A valine in a hydrophobic strand, flanked by a methionine and a run of leucines, sits at the middle of this site on the YcgL domain-containing protein DIW64_02940 from Cellvibrionaceae. The binder is a nanobody, numbered sequentially along its chain. All structures and binding outcomes here are computed, with no affinity measurements behind them.

Target: MKIICEIYRSPKEEGMYLYVKKEEGLSKVPQELLNMFGRPQQAMVLLLTPGKKLAHASVEKVAESLEEKGFYLQLPPRNERDPEAERLRALNSKLSGN

Starting nanobody: QVQLQESGGGLVQTGGSLRLSCKASGRTSSIKLEAWSRQAPGKQREFVASILPEDGIAYYSGSVKGRFTVSRDNAKETVYLQMNDLKPEDSAVYYCAATEDEGYLDQLSYFEYWGRGTQVTVSS

That valine is the target's Val45. The nanobody's CDR3 runs alongside it, with backbone hydrogen bonds from Leu105 to Val45 and from Gly103 to the target's Leu47. In CDR2, Glu54 and Asp55 form salt bridges with the target's Lys2. Every substitution below is in the nanobody and is judged against the running best.

Thr99→Ser + Glu102→Pro + Gly103→Gln, in CDR3, leaves predicted affinity about the same. Position 99 stays off the target, and proline rests on Leu47 as glutamate did. Gln103 keeps the backbone bond to Leu47 and adds a hydrogen bond to the target's Lys53 backbone, with no net benefit. The starting design stays.

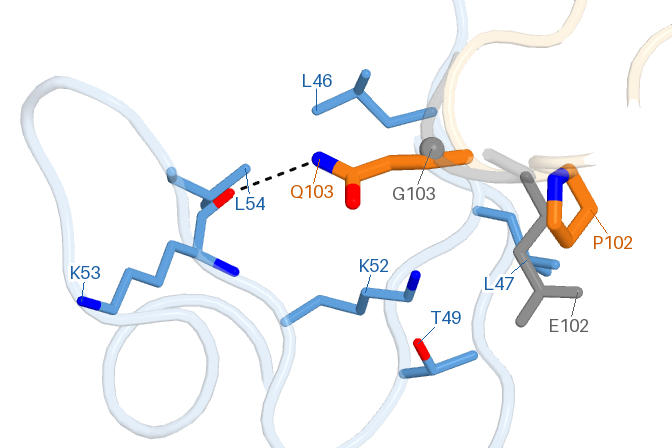
Gly103→Gln and Glu102→Pro near the target's Leu47 and Lys53, with old side chains gray, new ones orange and target residues blue. These views use one predicted model apiece and draw its polar contacts as dashes; the text follows the consensus of the predictions, so the two can differ.

Glu102→Asp is predicted to improve binding and becomes the running best. Both side chains lie against Leu47, while the nanobody's Tyr59, in CDR2, gains a hydrogen bond to the target's Glu6. The shorter acid may let the binder settle differently, though its own contacts do not explain the gain.

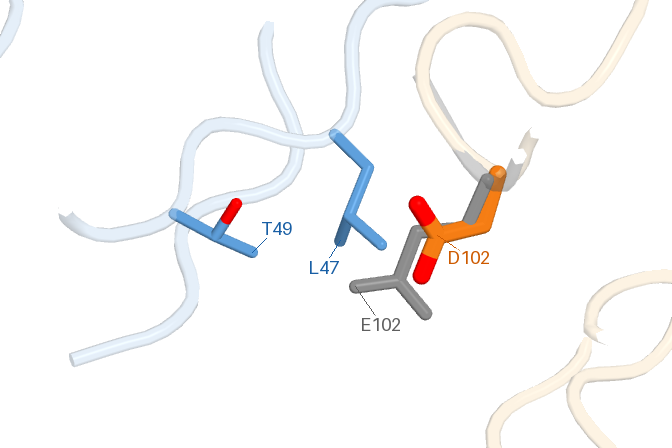
Glu102→Asp beside the target's Leu47 and Thr49.

With Tyr104→Asn, in CDR3, the predicted effect is strongly negative. The tyrosine covers the target's Met44 and Leu46, and the variant cannot be placed reliably. A small amide is probably a poor replacement for a ring on that greasy surface.

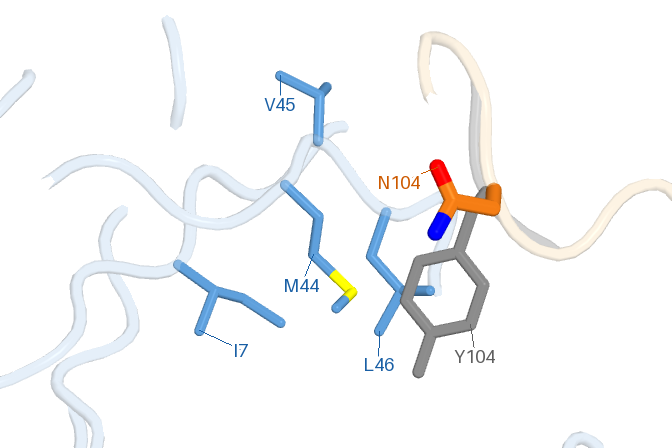
Tyr104→Asn with the target's Met44, Val45 and Leu46.

Gln107→Trp, further along CDR3, is expected to reduce affinity sharply. Glutamine hydrogen-bonds to the target's Ala43 backbone and leans on Met44, whereas tryptophan yields no trustworthy complex. The rigid indole may be too bulky, or unable to reproduce the amide's bond.

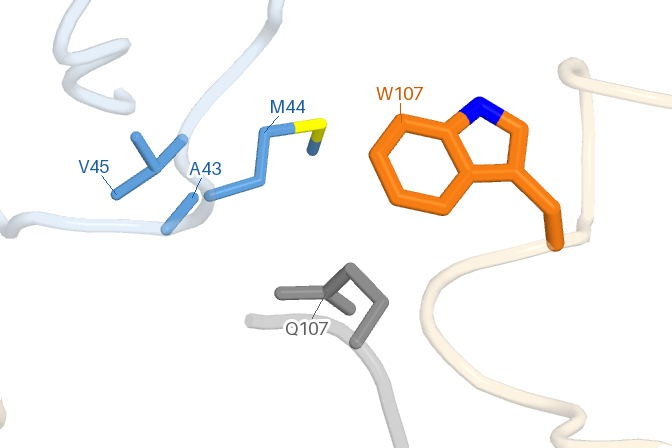
Gln107→Trp, laid onto the earlier pose, by the target's Ala43 and Met44.

Ile57→Leu, in CDR2, makes little difference to predicted binding. Leucine sits more fully against the target's Ile4, which isoleucine only grazes in this model, but the extra contact brings no clear return. Ile57 stays.

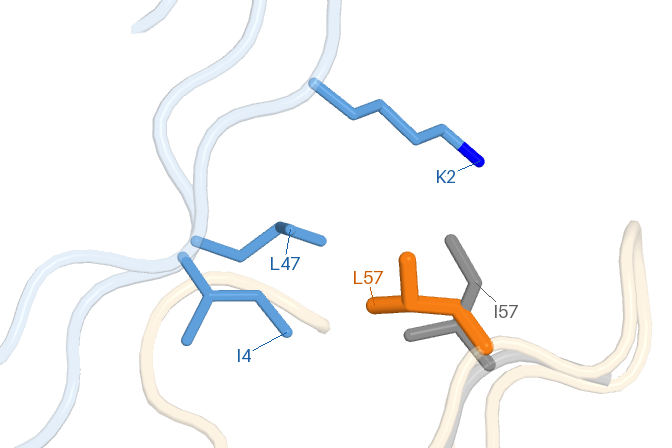
Ile57→Leu near the target's Lys2, Ile4 and Leu47.

Asp55→Ala makes the nanobody far less likely to bind, by the model. It removes a carboxylate paired with Lys2, and no dependable pose remains. That salt bridge seems to anchor CDR2, and neighbouring Glu54 apparently cannot cover for it.

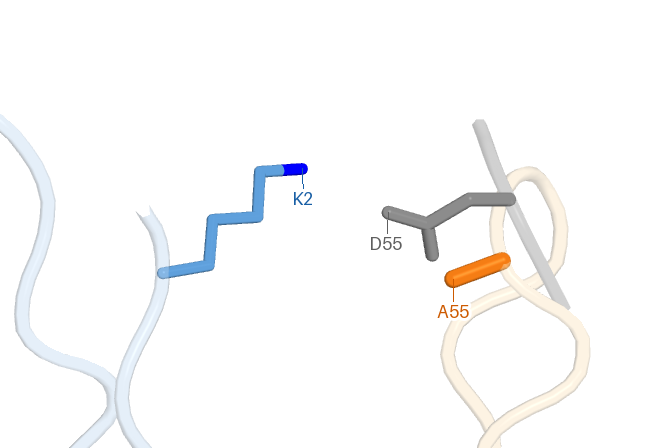
Asp55→Ala opposite the target's Lys2.

Asp106→Pro, in CDR3, is predicted to impair binding severely. Aspartate touches Met44 and Val45 and hydrogen-bonds to the Val45 backbone; with proline, the model finds no convincing arrangement. Proline lacks both a backbone NH and a polar side chain, and it restricts the loop, any of which could matter beside a strand.

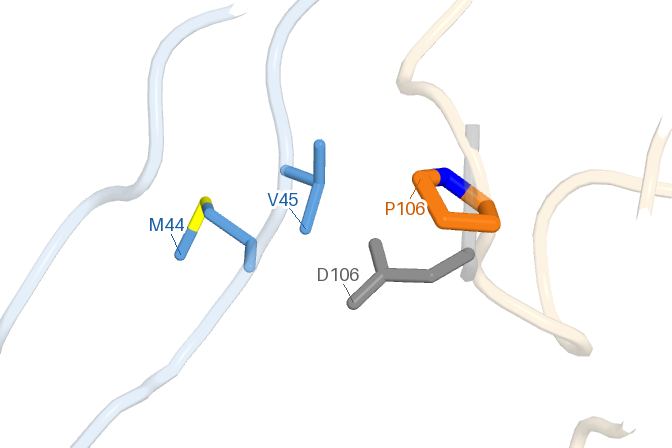
Asp106→Pro, laid onto the earlier pose, at the target's Met44 and Val45.

For Gly103→Phe, predicted affinity is higher, and the substitution is carried forward. The backbone bond to Leu47 survives, and the new ring lies among the target's Leu46, Leu47, Lys52 and Leu54. The nanobody's Leu105 also reaches Leu46. Occupying space that glycine leaves empty is a plausible source of the gain, as is a less flexible loop.

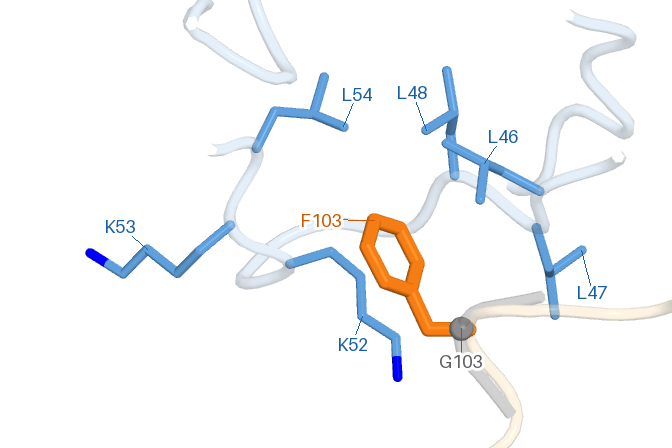
Gly103→Phe among the target's Leu46, Leu47, Lys52 and Leu54.

Asp102→Tyr is roughly neutral in the prediction. In the running best, aspartate both contacts Leu47 and forms a salt bridge with Lys52, while tyrosine only brushes them. Phe103 exchanges its backbone bond to Leu47 for one to Lys52, Leu105 leaves Leu46, and Glu54 loses Lys2. Tyr59 gains packing against Ile4 and Glu6, so the shifts may offset one another. Asp102 is kept.

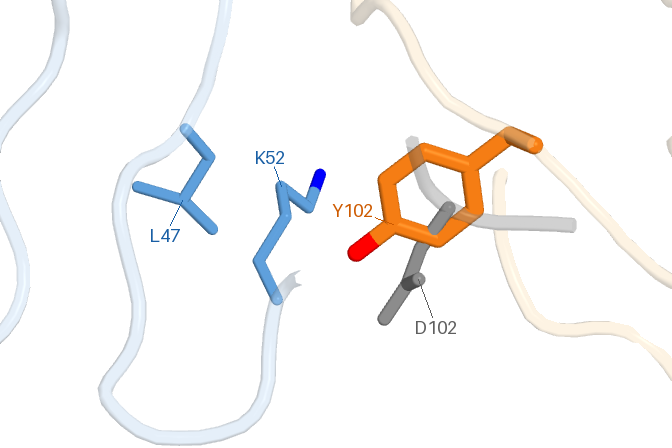
Asp102→Tyr by the target's Leu47 and Lys52, with the old binder laid onto the new pose.

Phe103→Ile + Tyr104→Gln + Asp106→Tyr is expected to reduce affinity greatly. Both rings over Leu46 go, along with the aspartate that bonds to Val45, and the binder's position becomes uncertain. Losing the ring at 104 echoes the asparagine variant, but the substitutions cannot be separated here.

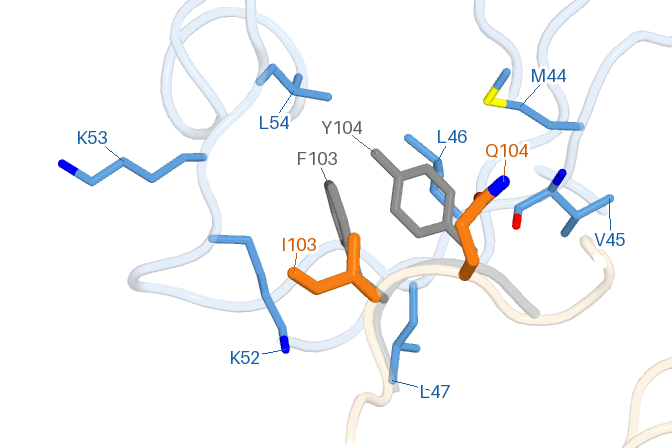
Phe103→Ile and Tyr104→Gln, laid onto the earlier pose, along the target's Met44 to Leu47.

With Tyr104→Trp, predicted affinity holds about level. The indole keeps Met44 and Leu46 and extends to the target's Ile7 and Val45. Tyr59 gains Ile4 and Asp102 makes a backbone hydrogen bond to Lys52, while Leu105 loses Leu46. Either aromatic seems to cover this patch adequately, and tyrosine stays.

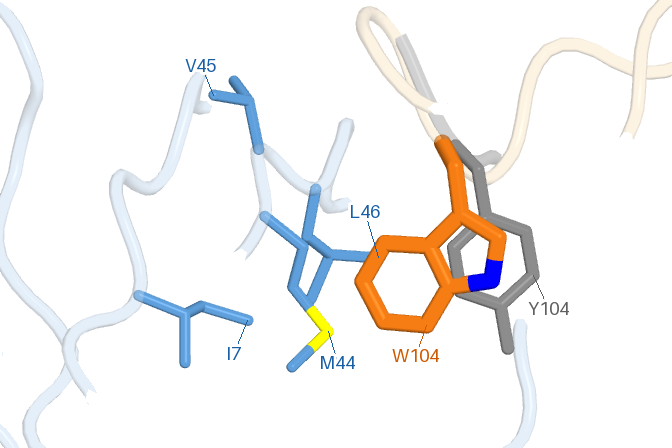
Tyr104→Trp against the target's Ile7, Met44, Val45 and Leu46.

The predicted effect of Leu52→Ile + Tyr59→Lys + Asp106→Asn is strongly negative. Beforehand, Leu52 in CDR2 rests on Leu47, and Tyr59 lies against the target's Lys22 and Val45 while hydrogen-bonding to Glu6 and Gln42. The variant gives no reliable complex. Replacing that ring with a positive charge near Lys22 is a reasonable suspect, although it is never tested alone.

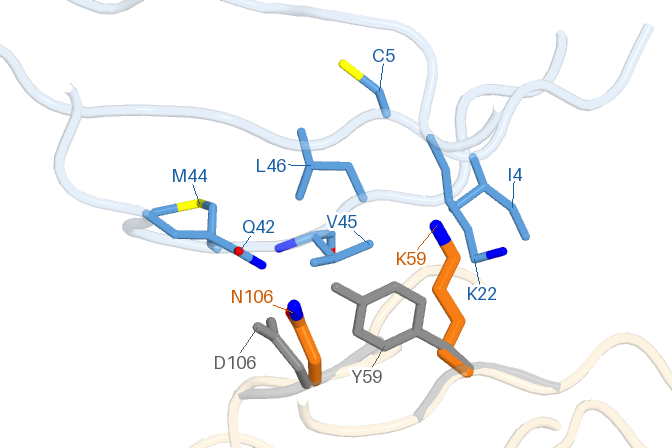
Tyr59→Lys and Asp106→Asn, laid onto the earlier pose, near the target's Lys22, Gln42, Met44 and Val45.

Ile57→Val + Leu105→Arg + Asp106→Ser is far less likely to bind, by the model. In the running best, Ile57 meets Ile4, and Leu105 nestles among Ile4, Val45, Leu46 and Leu47. No credible pose emerges after the change. Arginine would be costly to bury in that hydrophobic cluster, though the other substitutions may contribute.

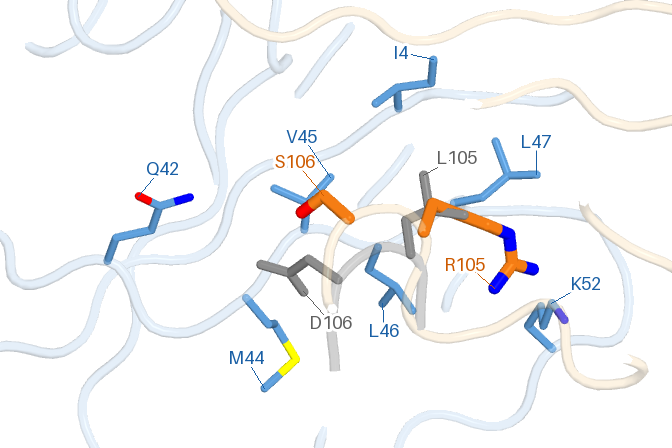
Leu105→Arg and Asp106→Ser with the target's Ile4 and Met44 to Leu47.

Leu105→Ile has no clear effect on predicted binding. Isoleucine retains Ile4, Val45 and the backbone bond to Val45, but gives up Leu46 and Leu47. The retained contacts appear sufficient, and with nothing gained, leucine remains.

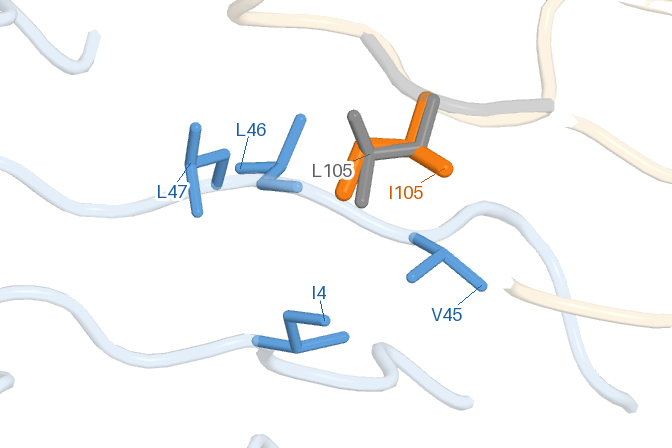
Leu105→Ile among the target's Ile4, Val45, Leu46 and Leu47.

Phe103→Asn is expected to leave affinity much as it is. The ring's packing disappears and Leu105 loses Leu46, but asparagine keeps the backbone bond to Leu47 and hydrogen-bonds to Lys52, while Tyr59 gains Ile4. A polar contact can apparently stand in for the ring, so hydrophobic burial is not the only option here. Phe103 is retained.

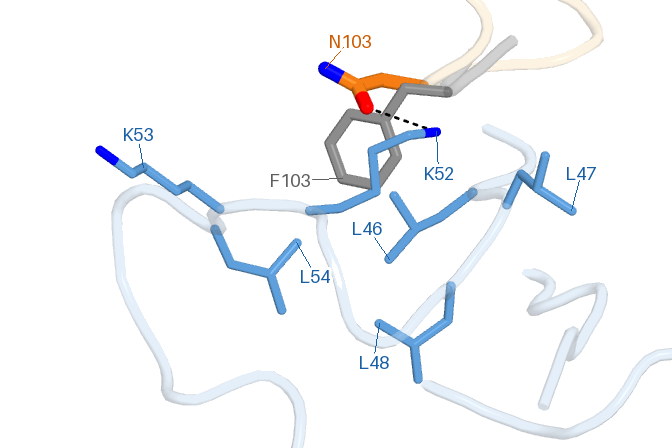
Phe103→Asn near the target's Leu47, Lys52 and Leu54.

Asp55→Ser + Phe103→Met + Asp106→Asn is predicted to impair binding badly. Asn106 reproduces the aspartate's contacts, and Met103 keeps the backbone bond to Leu47 while touching Lys52 and Leu54, though its packing against Leu46 and Leu47 is gone. Ser55 makes no lasting contact with the target, and Tyr59 loses its bond to Glu6. Given the alanine variant, the missing salt bridge to Lys2 is the likeliest cause, but this combination does not isolate it.

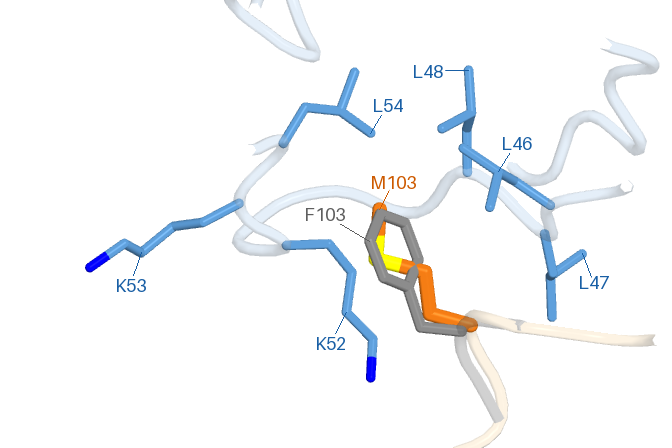
Phe103→Met beside the target's Leu46, Leu47, Lys52 and Leu54.

Gly56→Ser + Ile57→Thr + Glu100→Asn is expected to enhance affinity and becomes the running best. Positions 56 in CDR2 and 100 in CDR3 have no consistent contact with the target before or after. Thr57 keeps Ile4 and adds a hydrogen bond to Lys2, while Tyr59 gains Ile4 and Glu54 loses its salt bridge. Threonine's methyl and hydroxyl suit a spot between an isoleucine and a lysine, but the credit belongs to the set.

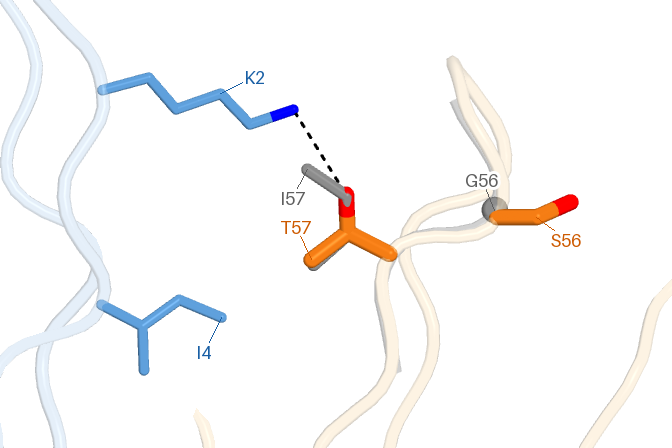
Ile57→Thr and Gly56→Ser near the target's Lys2 and Ile4.

The overall best therefore carries Gly56→Ser + Ile57→Thr + Glu100→Asn + Glu102→Asp + Gly103→Phe. Its predicted binding is far better than the starting design's, and its interface is modelled with confidence.

Final nanobody: QVQLQESGGGLVQTGGSLRLSCKASGRTSSIKLEAWSRQAPGKQREFVASILPEDSTAYYSGSVKGRFTVSRDNAKETVYLQMNDLKPEDSAVYYCAATNDDFYLDQLSYFEYWGRGTQVTVSS

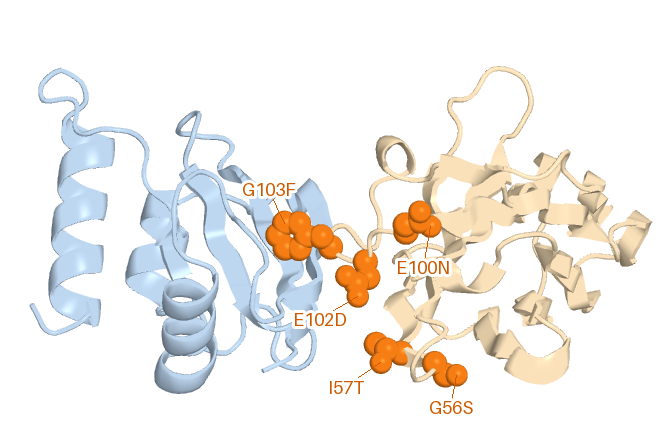
The final complex, with the target pale blue, the binder pale orange and side chains that differ from the start as orange spheres.

The predictions favor a CDR3 that hydrogen-bonds along the target's strand from Ala43 to Leu47 and covers its hydrophobic side chains. That means an aromatic at binder position 104 over Met44 and Leu46, leucine or isoleucine at 105 against Ile4 and Val45, and aspartate at 106 and glutamine at 107 bonding to the target backbone. Positions 102 and 103 are more permissive: aspartate or tyrosine serves at 102, and phenylalanine or asparagine at 103.

In CDR2, the predictions favor Asp55 paired with the target's Lys2, while the Glu54 bridge appears dispensable. The best design also has Leu52 on Leu47, Thr57 between Lys2 and Ile4, and Tyr59 reaching Glu6 and Gln42, though these rest on combined substitutions. They argue against removing the charge at 55, a small polar residue at 104, proline at 106 and tryptophan at 107, and less certainly against positive charges at 59 and 105.